Engineer: A phenylalanine on a loop of the target, a protostome lysozyme, sits at the heart of the site for this nanobody.

The target sequence is: MFSKLLILAALLGTTLANTCLHCICQVESGCKPIGCHMDVGSLSCGYYQIKLPYYEDCGQPGKRSGESTETAWKRCANEYSCATTCVENYIKRYGFECPGKGSCQKTARIHNGGPRGCQNSGTEGYWNKVHSCCGCS

The starting nanobody is: EVQLVESGGGLVQPGRSLTLSCAASGFTFSSASMGWYRQAPGKQRELVAAIYLTGTRYADSVKGRFTISRDNAKNSIYLQMNSLRPEDTALYYCAALVHEAKNFTFYWGQGTQVTVSS

The two are predicted to dock like this:
Amino acid sequence: MFSKLLILAALLGTTLANTCLHCICQVESGCKPIGCHMDVGSLSCGYYQIKLPYYEDCGQPGKRSGESTETAWKRCANEYSCATTCVENYIKRYGFECPGKGSCQKTARIHNGGPRGCQNSGTEGYWNKVHSCCGCS
Amino acid sequence: EVQLVESGGGLVQPGRSLTLSCAASGFTFSSASMGWYRQAPGKQRELVAAIYLTGTRYADSVKGRFTISRDNAKNSIYLQMNSLRPEDTALYYCAALVHEAKNFTFYWGQGTQVTVSS
């Protein structure tokens, strides 16, 4: 009896932790530093499955002087705070082209489909997965 | 409170130039993506020009004629519109994407009318 009540309280607690970025992270990797995997002809890395051009566009957070972009990308993508900063920077850069959508919808669709993700019907399924996780708009 | 105040619209002849201004307040100006949208009667709002933290983007129909710029000291963006055409006639909106806490919120100005006719 008590264990079921504690499980229900823990499940209710997850609604307070289910932010948009958490749900994107969850959909991409189970929110884990899963390293790099081939995805549609190029590598996607880490918590948010970030590709190299994405890392370049997000301002290359955490890159060290004299370090290759590829090395910095793979490290950043597998560190939660660095990867989250990169996603936020990417949306700061490209989210302007997504008027009339809620904050999470623009974030998810641009993350999935790039700068024109909100105009690409191919990102709607991805958005539905993220929305189902958080109920965010 | 976020405010975006456009100015500089008016009636001009084809081939002439106009400069639109947008004064911004209520957010960290240097960290927001901003730009101009326009809406002609009976049409949807469309992007005209955007100025991001690291670059600019223009609609194909205005490339080479319009230039967006930003002045962080005046918290303002501008749209220089050269070689104006009748099809540029629209209500021009300043807009900003502001990162607040964990949300990206889109704000609009009230718009300034640009009319290009002989």
């Amino acid at each position: 009896m008590f264990s079921k009540l504690l499980i229900l309280a823990a499940l209710l607690g997850t609604t307070l932790a289910n932010t948009c970025l958490h749900c994107i992270c969850q959909v991409e990797s189970g929110c884990k530093p899963i390293g790099c995997h081939m995805d549609v002809g190029s590598l996607s890395c880490g918590y948010y499955q970030i590709k190299l051009p994405y890392y370049e566009d997000c301002g290359q957070p955490g890159k060290r002087s004299g370090e290759s972009t590829e090395t910095a990308w793979k490290r950043c993508a597998n560190e939660y705070s660095c990867a989250t900063t990169c996603v936020e920077n990417y949306i700061k850069r490209y989210g302007f082209e997504c008027p009339g959508k809620g904050s999470c919808q623009k974030t998810a669709r641009i993350h999935n489909g790039g700068p024109r993700g909100c105009q690409n019907s191919g990102t709607e399924g991805y958005w539905n997965k993220v929305h189902s996780c958080c109920g965010c708009s | 409170e976020v405010q975006l105040v456009e100015s500089g619209g008016g009636l001009v002849q084809p081939g002439r130039s106009l400069t639109l201004s947008c004064a911004a307040s209520g957010f960290t100006f240097s960290s927001a993506s901003m730009g101009w949208y326009r809406q002609a009667p009976g049409k949807q709002r469309e992007l005209v020009a955007a100025i991001y933290l690291t670059g600019t983007r223009y609609a194909d129909s205005v490339k080479g004629r319009f230039t967006i710029s930003r002045d962080n000291a005046k918290n303002s963006i501008y749209l220089q519109m050269n070689s104006l055409r009748p099809e540029d006639t629209a209500l021009y909106y300043c807009a900003a994407l502001v990162h607040e806490a964990k949300n990206f919120t889109f704000y609009w100005g009230q718009g300034t009318q640009v009319t290009v006719s002989s």

How do they meet?

Analyst: The structures and the effects on binding are all computed, from a model's assessment of the interface, and none is measured. Numbering runs sequentially along each chain, without an antibody scheme. That phenylalanine is target Phe96, surrounded by binder Tyr37, Leu47, Ala50, Ala95, Leu97 and Phe106. CDR2 reaches target Arg93 and Glu97, while CDR3 lies against the target's helical residues Glu88, Ile91, Lys92 and Ser103.

Engineer: I'll call the best design so far the reference, beginning with this one. Does the binder mutation Phe104Trp compromise binding?

Analyst: No, it is predicted to match the reference. Either ring at this CDR3 position rests against target Glu88, Ile91 and Lys92, and the backbone keeps its hydrogen bond to target Ser103. The larger indole finds no new partner, and binder His99 loses contact with target Lys92. Phe104 stays.

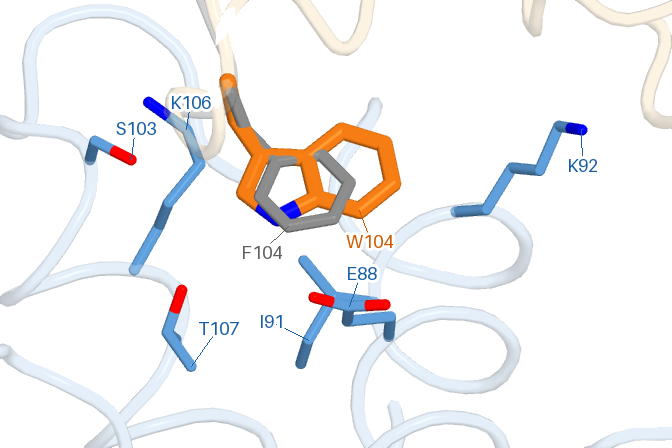
Phe104Trp near target Glu88, Ile91, Lys92 and Ser103, with the old side chain gray, the new one orange and target residues blue. In every panel, a dashed line is a polar contact in that particular model; a bond that most other predictions lack is treated as absent in the text.

Engineer: What's the likely effect of Asn103Glu, next door in CDR3?

Analyst: Likely a gain in binding. Binder Asn103 simply rests against target Ser103, whereas glutamate forms a hydrogen bond with it. A carboxylate is a good acceptor, and the longer side chain may bring it within easier reach. This design becomes the reference.

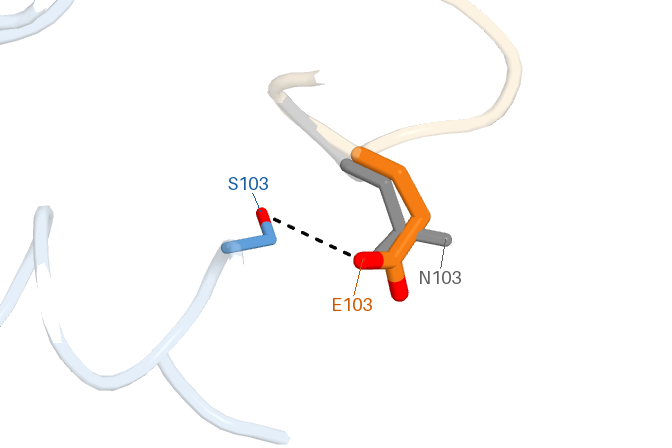
Binder Asn103Glu beside target Ser103.

Engineer: Does Tyr52Lys leave binding unchanged?

Analyst: No, predicted binding drops sharply. In the reference, this CDR2 tyrosine lies against target Arg93 and Phe96 and hydrogen-bonds to Glu97. The lysine design cannot be placed reliably on the target, so any reason is an inference. Lysine might pair with Glu97, but it gives up a broad ring and brings positive charge toward Arg93. Tyr52 stays.

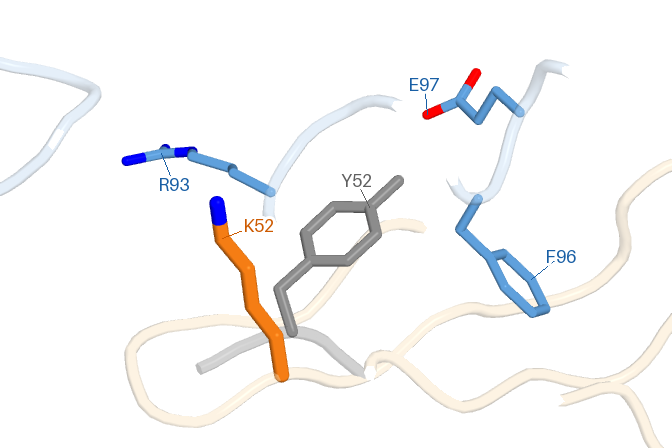
Tyr52Lys overlaid on the reference pose, with target Arg93, Phe96 and Glu97.

Engineer: Does Ala95Ile compromise binding relative to the reference?

Analyst: Yes, the predicted loss is large. Binder Ala95, at the base of CDR3, touches target Phe96 with its methyl group. With isoleucine, no dependable arrangement of the complex emerges. A bigger hydrophobic side chain helps only where there is room, and here it probably crowds the space that Phe96 occupies. Alanine is kept.

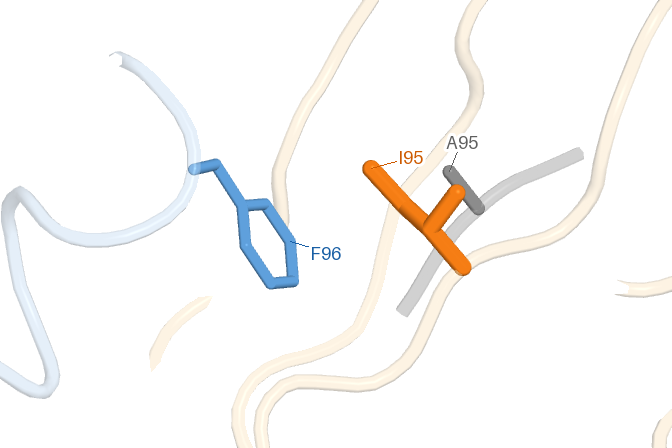
Binder Ala95Ile next to target Phe96.

Engineer: What's the likely effect of Arg57Ser?

Analyst: Likely a heavy loss in binding. Arg57 in CDR2 lies along target Glu97 and forms a salt bridge with it, though it also sits near the like charge of target Arg116. The serine design's position is uncertain. Serine is short and neutral, so losing the bridge and the packing presumably outweighs any relief from repulsion. Arg57 remains.

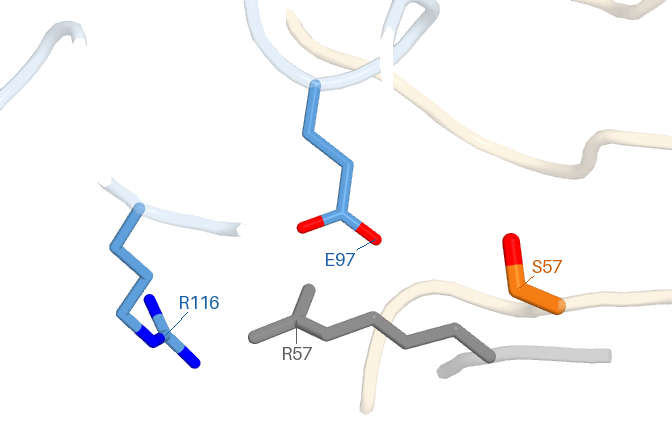
Arg57Ser with target Glu97 and Arg116.

Engineer: Does Phe106Tyr leave binding unchanged?

Analyst: No, computed binding falls a long way. Phe106 in CDR3 nestles against target Phe96 and Pro99, and the tyrosine design yields no trustworthy complex. The only addition is a hydroxyl, which may not fit, or may be buried without a hydrogen-bonding partner. The reference stands.

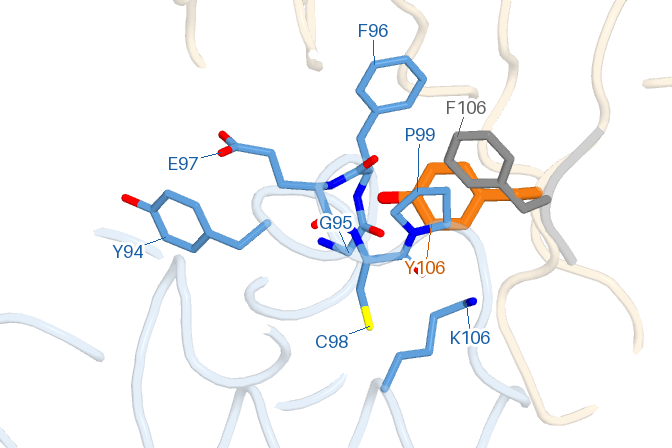
Phe106Tyr superimposed on the reference pose, near target Phe96, Pro99 and Lys106.

Engineer: Does Leu53Ile compromise binding?

Analyst: No, the two designs are predicted to be about level. Neither leucine nor isoleucine at this CDR2 position keeps a consistent contact with the target, which may be why moving the side chain's branch matters so little. The reference retains leucine.

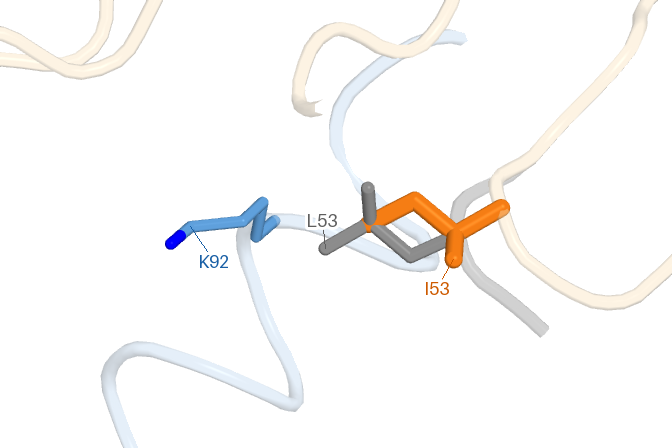
Leu53Ile shown with target Lys92.

Engineer: What should I expect from Phe106Leu?

Analyst: A large predicted loss in binding. The phenylalanine's contacts are with target Phe96 and Pro99, while leucine's cannot be read because the placement is unreliable. Leucine is hydrophobic but smaller and not flat. Together with the tyrosine result, this suggests that the spot needs both the ring's shape and its nonpolar edge. Phe106 stays.

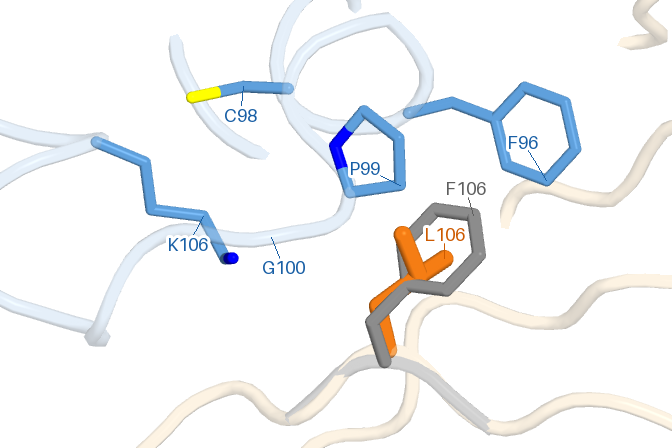
Phe106Leu laid over the reference pose, with target Phe96, Cys98 and Pro99.

Engineer: Does His99Tyr leave binding unchanged?

Analyst: No, predicted binding rises substantially. His99 in CDR3 rests against target Glu88 and Lys92. Tyrosine keeps both contacts and adds a hydrogen bond to Glu88, plausibly because its hydroxyl reaches farther than histidine's ring nitrogens. Binder Phe104 also trades its packing against target Glu88 for packing against Ser103. This is the new reference, carrying Tyr99 and Glu103.

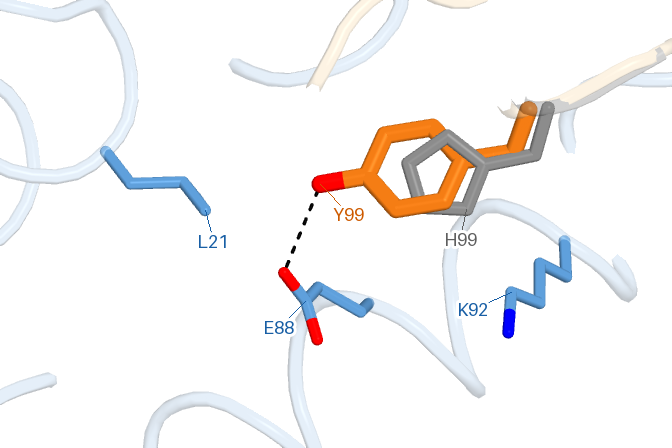
His99Tyr with target Leu21, Glu88 and Lys92.

Engineer: Does Gly55Thr compromise binding relative to that reference?

Analyst: No, it's a predicted improvement. Gly55 in CDR2 has no lasting contact with the target, and threonine only grazes target Arg93. Nearby, binder Tyr52 gains contact with target Lys92, while binder Thr54 loses its hydrogen bond to Arg93. The loop may settle differently, but the contacts don't clearly explain the gain. Thr55 joins the reference.

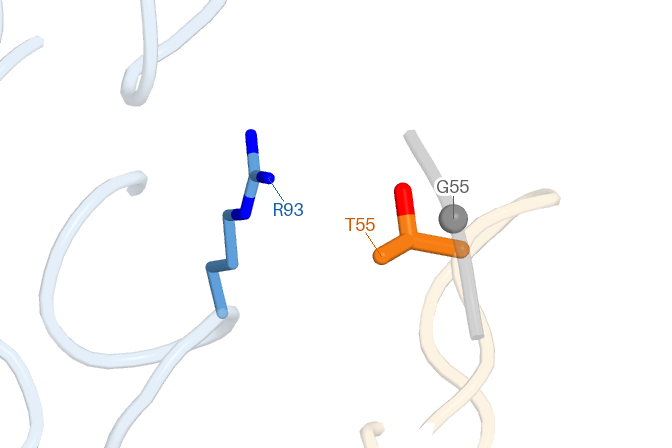
Gly55Thr beside target Arg93.

Engineer: What's the likely effect of Phe106Arg?

Analyst: Likely a steep loss in binding. The ring that meets target Phe96 and Pro99 is gone, and no convincing bound arrangement is found. Arginine would put a flexible, charged group on a nonpolar patch, close to target Lys106. That fits the apparent need for a plain aromatic ring, and the mutation is dropped.

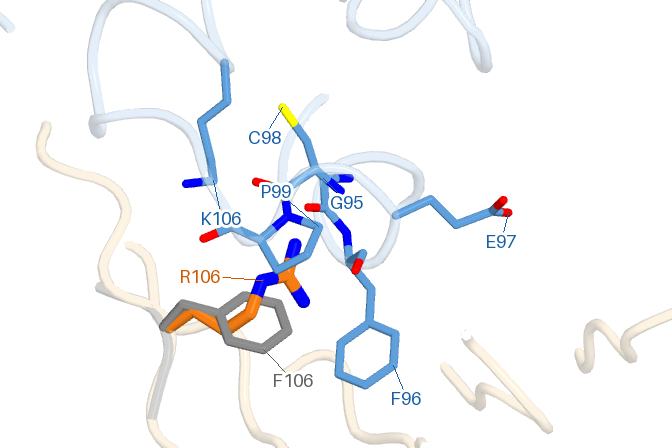
Binder Phe106Arg overlaid on the reference pose, near target Phe96, Pro99 and Lys106.

Engineer: Does Glu103Ser leave binding unchanged?

Analyst: No, modelled binding goes down markedly. In the current reference, binder Glu103 packs against target Ser103, which the shorter serine hardly reaches. Binder Phe104 also stops packing against that residue, and binder Arg57 loses its packing against target Glu97. Glutamate may therefore help seat more of the interface than its own contact suggests. It is kept.

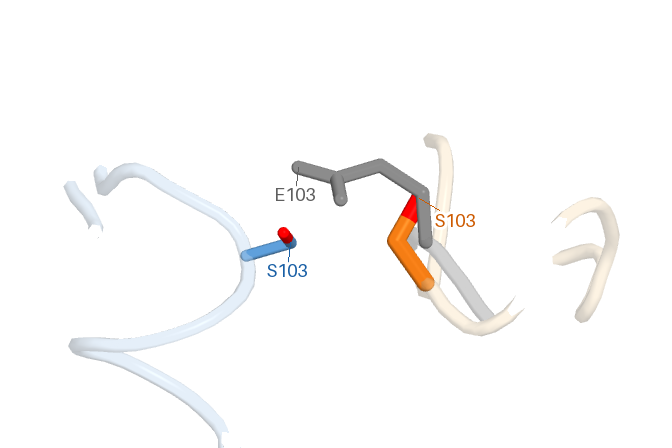
Binder Glu103Ser next to target Ser103.

Engineer: Does Glu103Arg compromise binding?

Analyst: Yes, severely, according to the prediction. Glutamate's contact is with target Ser103, but the arginine design is too uncertainly placed to show what replaces it. Arginine has ample length, so reach alone seems insufficient. The reversed charge or the bulkier tip could be responsible. Glu103 stays.

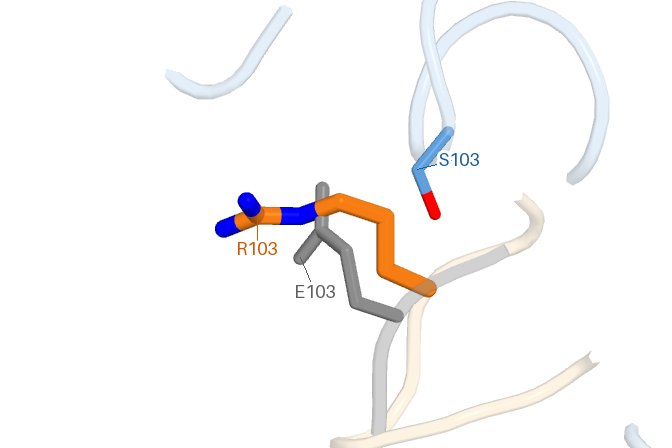
Binder Glu103Arg superimposed on the reference pose, with target Ser103.

Engineer: What's the likely effect of Phe104Asn?

Analyst: Likely a major loss in binding. The backbone hydrogen bond to target Ser103 survives, but the ring's packing against target Ile91, Lys92 and Ser103 disappears. Binder Phe106 picks up contacts with target Cys98 and Lys106, apparently without making up the difference. Since tryptophan is tolerated in the starting design, a large nonpolar surface seems to be what matters here. Phe104 remains.

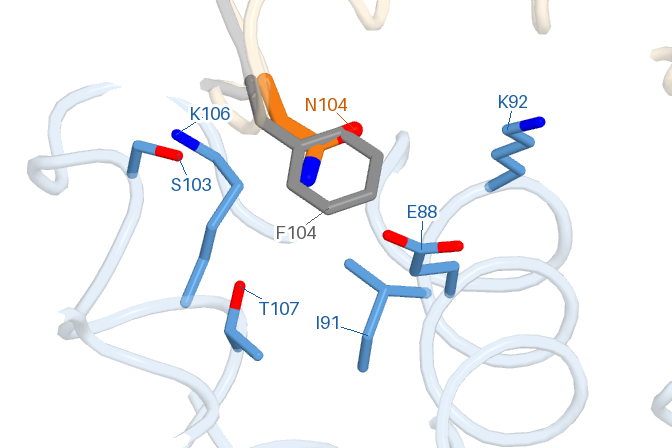
Phe104Asn among target Glu88, Ile91, Lys92 and Ser103.

Engineer: Does Glu103Tyr leave binding unchanged?

Analyst: No, it is expected to be much weaker. Tyrosine lies against target Ser103 just as glutamate does, so the contacts don't account for the loss. Glutamate outranks asparagine, serine, arginine and tyrosine, which points to its carboxylate, although no salt bridge is seen. The reference is unchanged.

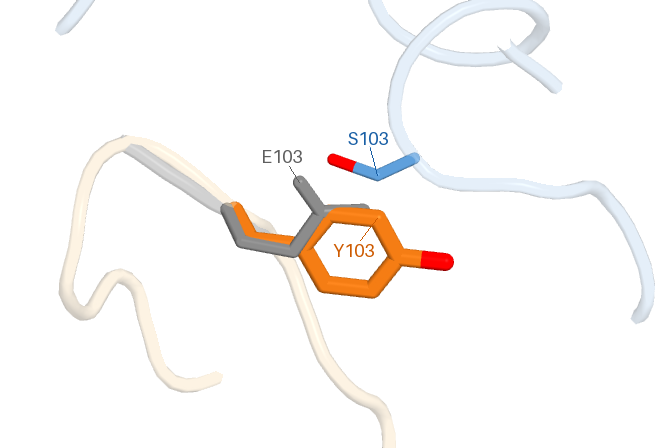
Binder Glu103Tyr alongside target Ser103.

Engineer: Which design comes out best overall?

Analyst: Gly55Thr/His99Tyr/Asn103Glu, which has a confidently modelled interface and is predicted to bind far better than the start. Its sequence is: EVQLVESGGGLVQPGRSLTLSCAASGFTFSSASMGWYRQAPGKQRELVAAIYLTTTRYADSVKGRFTISRDNAKNSIYLQMNSLRPEDTALYYCAALVYEAKEFTFYWGQGTQVTVSS

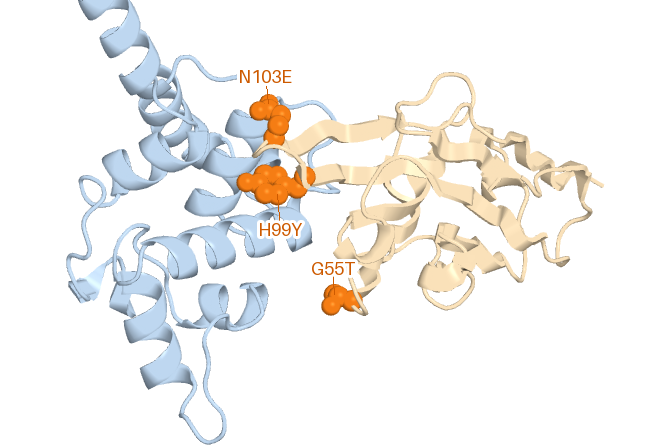
The whole final complex, with the target pale blue, the binder pale orange and the Gly55Thr/His99Tyr/Asn103Glu side chains as orange spheres.

Engineer: What does this target want from a binder?

Analyst: The predictions favor a close, largely nonpolar fit around target Phe96 and Pro99. The binder's framework supplies Tyr37, Leu47 and Trp108, and its loops supply Ala50, Ala95, Leu97 and Phe106. Of these, only 95 and 106 are varied, and they favor a small side chain and an unsubstituted phenyl ring, respectively.

Along the target helix from Glu88 to Arg93, they favor aromatics on the binder: tyrosine at 52, phenylalanine or tryptophan at 104, and a tyrosine at 99 that can hydrogen-bond to Glu88. They also favor binder Arg57 paired with target Glu97, binder Glu103 against target Ser103 and, for less clear reasons, threonine at binder position 55.

The binder changes to avoid are extra bulk at 95, a hydroxyl, aliphatic chain or charge at 106, trading the rings at 52 or 104 for polar chains, and giving up the charged side chains at 57 and 103.